Q: What are the two sequences?

A: The target is the Fe2OG dioxygenase domain of Arabidopsis thaliana DMR6-LIKE OXYGENASE 2: KHGQHMAINYYPRCPQPELTYGLPGHKDANLITVLLQDEVSGLQVFKDGKWIAVNPVPNTFIVNLGDQMQVISNEKYKSVLHRAVVNSDMERISIPTFYCP

The starting design is a 73-residue minibinder: MPEYNISYTRIPSKKDNNDLIITKIKFKDSLGEDVNVQVLYEQPSGDIDKKDIKEFGEFIGDIILEILDKLNQ

Predicted structure:
């Protein structure tokens, strides 16, 4: 059994959220990324030279901060290098920066 | 506005003076369902401003609630 996969429009100003699936080892360039995990397996973050498992809890949203948040907060909220655990069915909802031309 | 139950766990760094913070947010959505959120980020090592953690958690909770409301339309 698997959770729901959907694209949604989240529009606080102009850009829309993007639904993506996690890729190995990266930092998000956007403002925030919201992950919904359907199974217990989940996410790892890189700290002090090693990958640390984030404790999976069913029906939990995992929110990763992107590089844009780090910039606008003057490094108060810093992005973290992360990766998906293999076999994870995670839905990602990315919220791009809140800028418009 | 729901009542947000906010706590955090800090994993200190020994290399770069940036601690990993896991902020945990619990609340009920518009349908009364329990919602759990974990926010992952680093902050410079030092005193934790608990008011700031609470305010940031509420900000994130509001975003998640808005997303959930759109999904339930």
């Amino acid at each position: 059994k698997h959770g729901q996969h959907m694209a949604i429009n989240y529009y606080p100003r102009c850009p829309q959220p993007e639904l993506t699936y996690g890729l190995p080892g990266h930092k998000d360039a956007n403002l925030i990324t919201v992950l919904l995990q359907d199974e217990v397996s989940g996410l790892q973050v890189f700290k002090d030279g090693k990958w640390i498992a984030v404790n999976p809890v069913p029906n939990t949203f995992i929110v990763n901060l992107g590089d844009q948040m780090q910039v606008i907060s003057n490094e108060k909220y810093k992005s973290v290098l992360h990766r998906a655990v293999v076999n994870s069915d995670m839905e990602r909802i990315s919220i791009p920066t809140f800028y418009c031309p | 506005m729901p009542e947000y139950n906010i706590s955090y766990t800090r994993i200190p760094s020994k290399k770069d003076n940036n601690d990993l913070i896991i902020t945990k947010i619990k609340f009920k959505d518009s349908l009364g369902e329990d919602v759990n959120v974990q926010v992952l980020y680093e902050q410079p090592s030092g005193d934790i401003d608990k008011k700031d953690i609470k305010e940031f958690g509420e900000f994130i909770g509001d975003i998640i609630l808005e997303i959930l409301d759109k999904l339930n339309q």

Q: Where do they meet?

A: The binder's third strand pairs with the target strand carrying F61 and V63. Its helix covers target I32, V34, L65 and Y77, and a loop reaches target K47 and D48. All structures here are modeled, and every binding effect is a prediction drawn from them. Each mutant is compared with the parent, the best binder so far.

Q: Take N18H, E66Q, L68D and K70R. Binder N18 hydrogen-bonds to target K47 and K78, L68 rests on target F61, K70 on target Y10, and E66 has no steady partner. Does this mutant bind less well than the parent?

A: No, about as well by prediction, so the parent stays. H18 keeps the backbone bond to target K47 but loses the bond to K78. D68 still meets target F61, while Q66 and R70 only graze target P17.

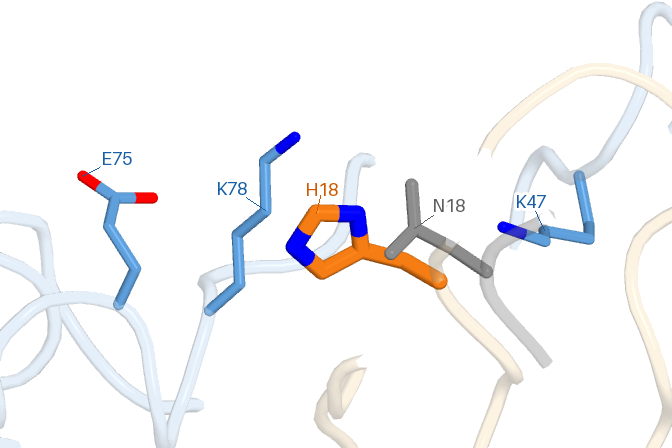
N18H near target K47, E75 and K78, with the old side chain gray, the new one orange and target residues blue. In every panel, a dashed line is a polar contact in that particular model; the text counts only contacts that most of the models share.

Q: Binder Q38 lies against target T60 and I62, its backbone paired with F61 and V63. Does Q38K improve or worsen binding?

A: Neither; it looks neutral in the model, and the parent stands. Lysine keeps those contacts and adds a hydrogen bond to the backbone of target N55. Strand pairing uses the main chain, which probably explains the tolerance.

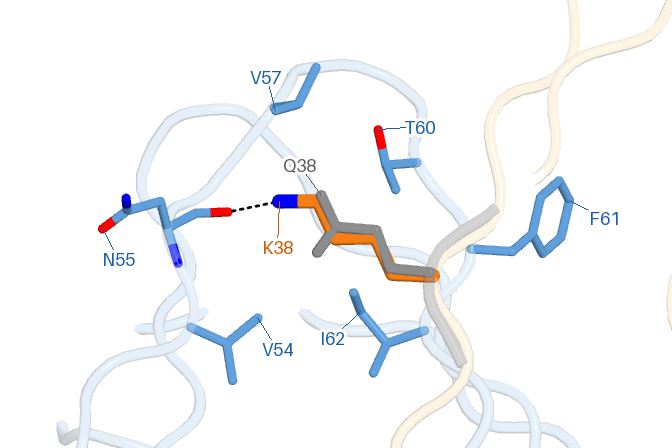
Q38K beside target N55, T60, F61 and I62.

Q: Consider N36S, Q38Y, V39Y and I64W. Binder N36 and Q38 pair with the target strand, V39 touches target V63 and L65, and I64 touches target V34 and F61. Do they hurt or help?

A: They hurt predicted binding and are dropped. The pairing survives, but binder positions 38 and 40 both lose target I62. Three new aromatic rings may crowd the interface, though no replacement is isolated.

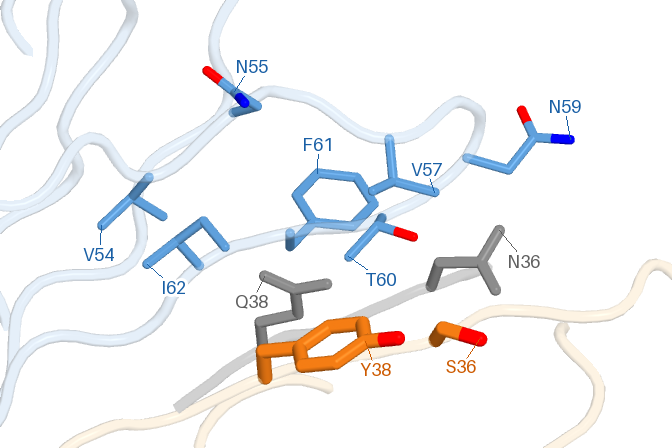
Q38Y and N36S near target N59, T60, F61 and I62.

Q: Now M1L, N17D, V37A and Q38K. Binder M1 and N17 have no steady contacts, V37 touches target F61, and Q38 sits on target T60 and I62. Improvement or regression?

A: A predicted improvement, and all four pass into the new parent. A37 still touches target F61, K38 retains the pairing and target I62, and binder I67 gains target V34. A smaller residue 37 might let the helix settle closer. Q38K alone is neutral, however, and the credit cannot be assigned.

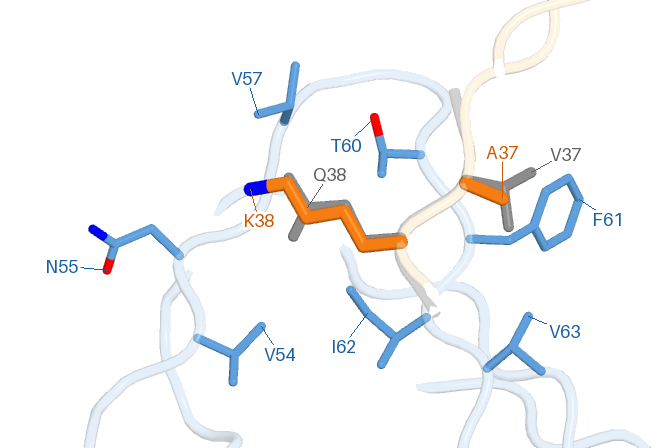
Q38K and V37A near target T60, F61, I62 and V63.

Q: In this parent, binder E66 hydrogen-bonds to target Y99. Is E66Q a good idea or a bad one?

A: A bad one; modeled binding drops. Q66 has no steady contact, and binder I63 loses target I32. A carboxylate probably accepts the tyrosine's hydrogen bond better than an amide does. In the earlier, neutral mutant containing E66Q, there was no such bond to lose.

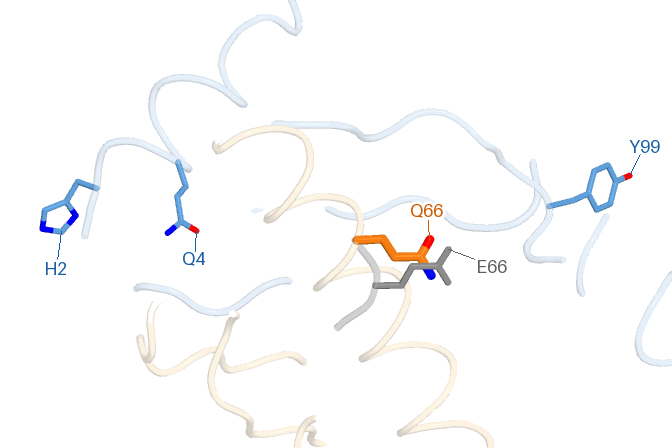
E66Q near target H2, Q4 and Y99.

Q: Binder D52 forms a salt bridge with target K76 and a hydrogen bond with target Y77. What happens to binding with D52G?

A: It is predicted to decrease. Glycine bonds to target Y77 through its backbone, and binder D49 takes over the bridge to K76, apparently without making up the loss. Glycine may also destabilize the helix.

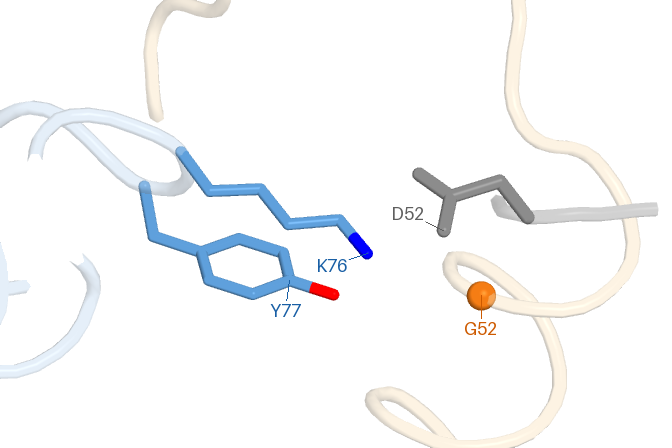
D52G beside target K76 and Y77.

Q: Binder E42 makes a salt bridge with target K47 and pairs its backbone with target K78. Does the E42V mutant bind less well?

A: Yes, less well in the prediction. Valine keeps the pairing and leans on target K78, but has no charge to offer K47, which is the likely cost.

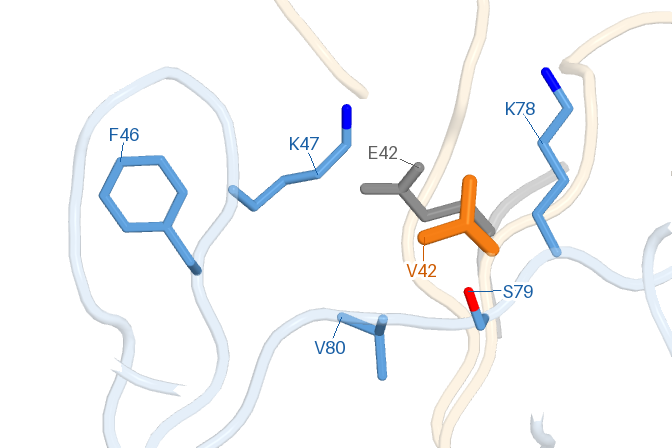
E42V near target K47, K78 and V80.

Q: Next are D19E, V39L, F56Y and I63N. Binder D19 grazes target K47, V39 touches target V63 and L65, F56 rests on target L65, M69 and Y77, and I63 on target I32 and Y99. Do they improve or worsen binding?

A: They worsen predicted binding greatly, leaving no reliable placement from which to read contacts. Y56 and N63 both bring polar groups to a largely hydrophobic surface, a plausible cause that this mutant cannot establish.

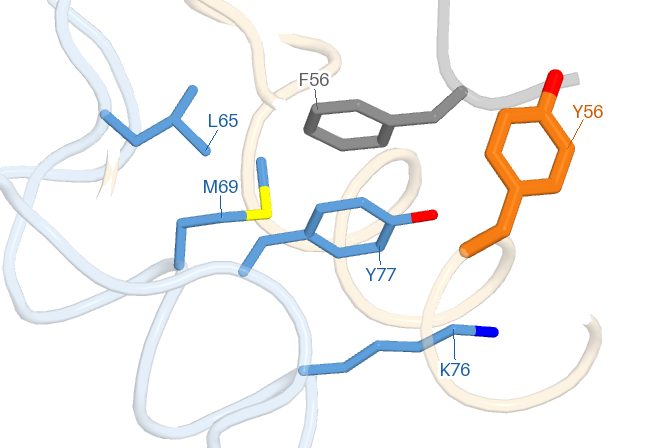
F56Y laid onto the parent's pose, near target L65, M69 and Y77.

Q: Back to binder E42, with its bridge to target K47 and backbone bond to K78. Does E42Q hurt or help?

A: It hurts, by prediction. Glutamine keeps the pairing, bonds to the backbone of target S79 and touches V80, but the bridge is gone. Since valine also loses ground, charge seems to matter more here than shape.

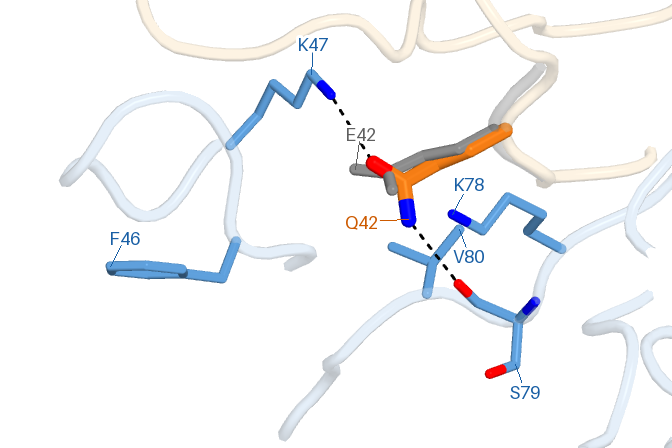
E42Q near target K47, K78, S79 and V80.

Q: Combine K38M, L40V, E42Q and Q43R. Binder K38 and L40 touch target I62 and pair with V63, L40 also meets target V54, E42 bridges to target K47, and Q43 brushes target K76 and Y77. Improvement or regression?

A: A predicted regression. V40 shifts to target V45 and loses its backbone bond to V63. M38 finds target V54 and T60, while Q42 and R43 hydrogen-bond to target K47 and Y77, respectively. E42Q is unfavorable alone, so the others' share is unclear.

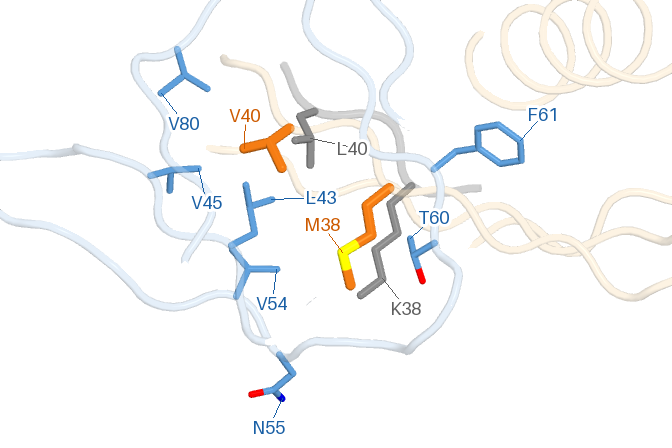
K38M and L40V near target V45, V54, T60 and F61.

Q: Binder D16 has a salt bridge with target K47 and lies close to target D48. Is D16W a good idea or a bad one?

A: A good one; predicted affinity rises, and this becomes the parent. Tryptophan itself makes no steady contact. Elsewhere, binder K38 gains target T60, F59 gains target M69 and K70 gains target Q4, while a few contacts fade. Relieving repulsion from target D48 may outweigh the lost bridge, but nothing shows that tryptophan specifically is needed.

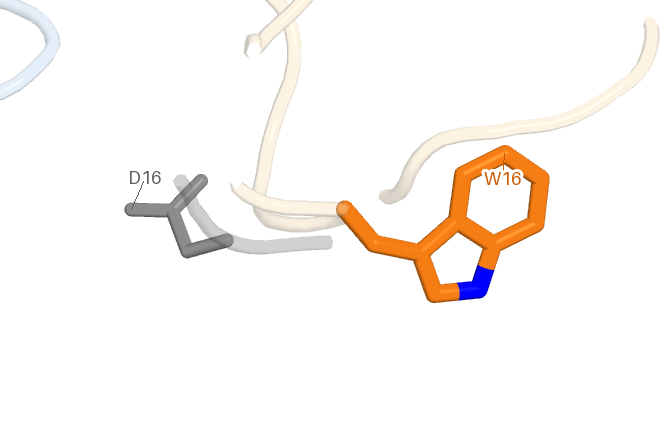
D16W with the old binder laid onto the new pose, and no target residue close enough to draw.

Q: Suppose we introduce K14R, F56Y, E66D and K70L. Binder K14 bonds through its backbone to target D48, F56 sits on target L65, M69 and Y77, E66 bonds to target Y99, and K70 touches target Q4. What happens?

A: Predicted binding falls sharply, and the model cannot place the binder with confidence. F56Y is again a suspect, though the shorter D66 might also fail to reach target Y99.

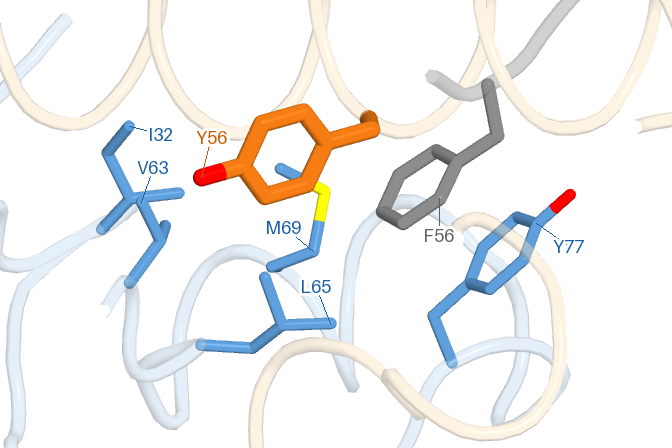
F56Y laid onto the parent's pose, near target I32, V63, L65, M69 and Y77.

Q: Take K14E, F56Y, F59M and I64S. Binder K14 holds target D48 by its backbone, F56 covers target L65, M69 and Y77, F59 touches target M69, and I64 skims target V34 and V63. Does this mutant bind less well?

A: Yes, far less well by prediction, again with no trustworthy pose. All three mutants containing F56Y end this way, suggesting that its hydroxyl fits poorly on the hydrophobic patch. It never appears alone, though, and here E14 could also repel target D48.

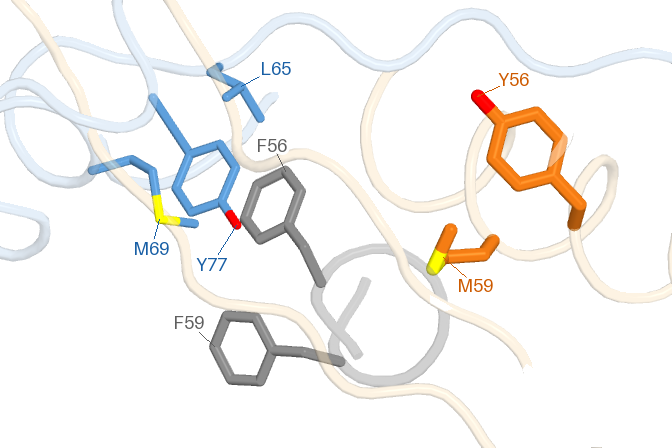
F56Y and F59M laid onto the parent's pose, near target L65, M69 and Y77.

Q: Binder N18 makes a backbone bond to target K47 and lies against K78. Does N18D improve or worsen binding?

A: Neither, in the model, so the parent is kept. Aspartate preserves both contacts and adds a salt bridge to target K78. That bridge may be worth little because water competes for both charges.

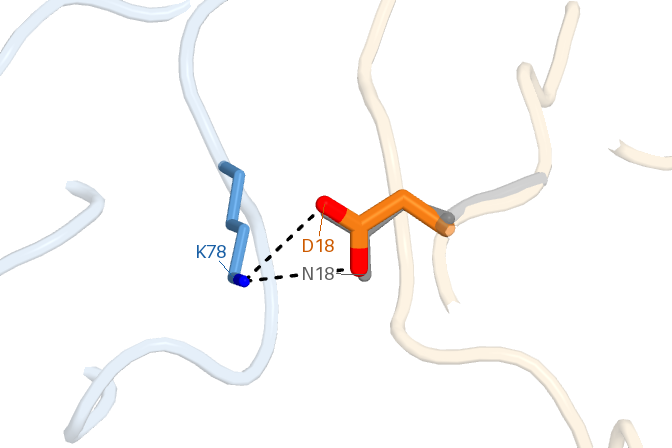
N18D beside target K78.

Q: Now K14D, N18D, Y41G and N72R. Binder K14 and N18 make backbone bonds to target D48 and K47, respectively, Y41 rests on target L65 and Y77, and N72 has no steady partner. Do they hurt or help?

A: They hurt predicted binding badly. The binder shifts, none of the four holds a contact, and binder S13 loses target D48. N18D alone is neutral, so likelier causes are the missing ring at 41 or repulsion between binder D14 and target D48.

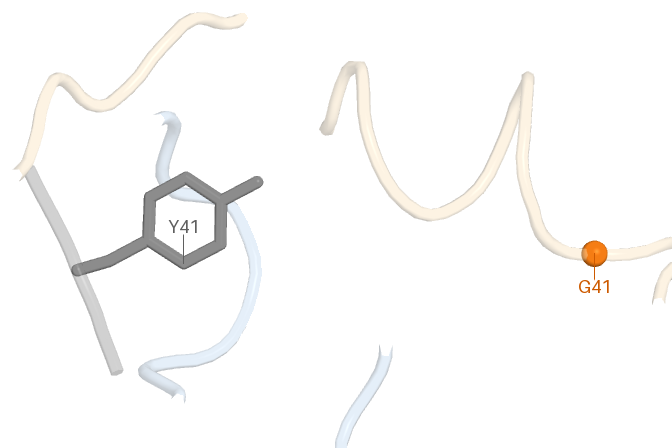
Y41G with the old binder laid onto the new pose, and no target residue close enough to draw.

Q: Consider Y41F, I60L, I63W and I67L. Binder Y41 touches target L65 and Y77, I60 target I32 and V63, I63 target I32 and Y99, and I67 target V34, T97 and Y99. Improvement or regression?

A: A regression, as modeled. F41 keeps its partners and W63 adds target L31, but L60 only grazes its own and L67 retains just target V34. Binder D52 also loses its bond to target Y77. All four remain hydrophobic, so shape probably matters too.

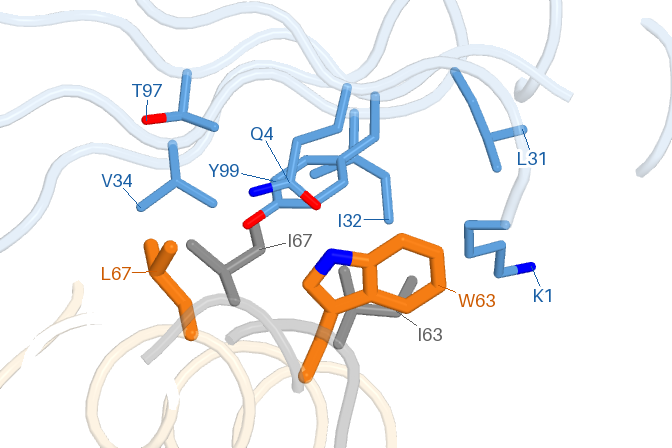
I67L and I63W near target L31, I32, V34, T97 and Y99.

Q: Binder K50 is in the helix and has no steady target contact. Is K50E a good idea or a bad one?

A: A bad one; computed binding drops. E50 has no partner either, yet binder D52 loses its bond to target Y77, and E66 no longer lies against target Y99. The contacts do not explain why; another acid near binder D49 and D52 might disturb the helix.

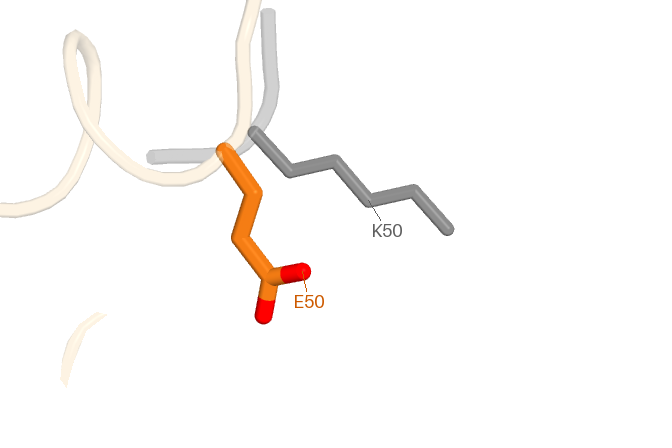
K50E, with no target residue close enough to draw.

Q: Which design is best overall?

A: The one carrying M1L, D16W, N17D, V37A and Q38K, with a confidently modeled interface and predicted binding far better than the start: LPEYNISYTRIPSKKWDNDLIITKIKFKDSLGEDVNAKVLYEQPSGDIDKKDIKEFGEFIGDIILEILDKLNQ

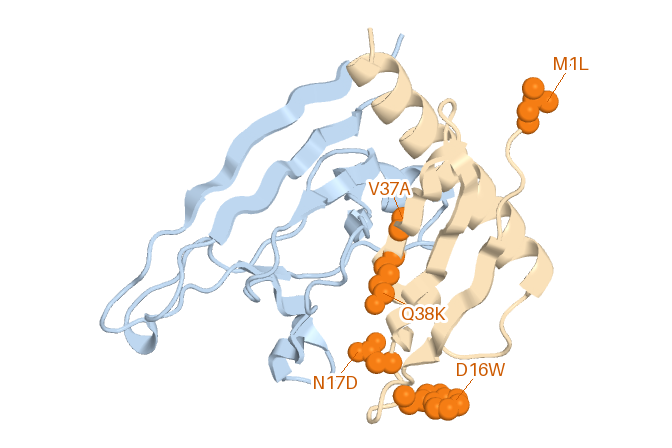
The final complex, target pale blue and binder pale orange, with side chains that differ from the start as orange spheres.

Q: What does this target want from a binder?

A: The predictions favor a strand whose backbone, at binder positions 36, 38 and 40, pairs with target F61 and V63. Around it they favor well-fitted hydrophobic side chains: binder V39, L40, Y41 and F56 over target I62, V63, L65 and Y77, and binder I60, I63 and I67 over target I32, V34 and Y99. That evidence comes from combined replacements.

Single replacements support acids at binder 42, 52 and 66, facing target K47, K76 and Y99, respectively. They also favor lysine over glutamate at 50, and tryptophan over aspartate at 16, perhaps simply to remove an acid near target D48. Binder 18 tolerates aspartate and 38 tolerates lysine.

The predictions argue against neutralizing the three supported acids and, less certainly, against tyrosine at 56, glycine at 41, acids at 14, and polar or oversized residues on the hydrophobic face.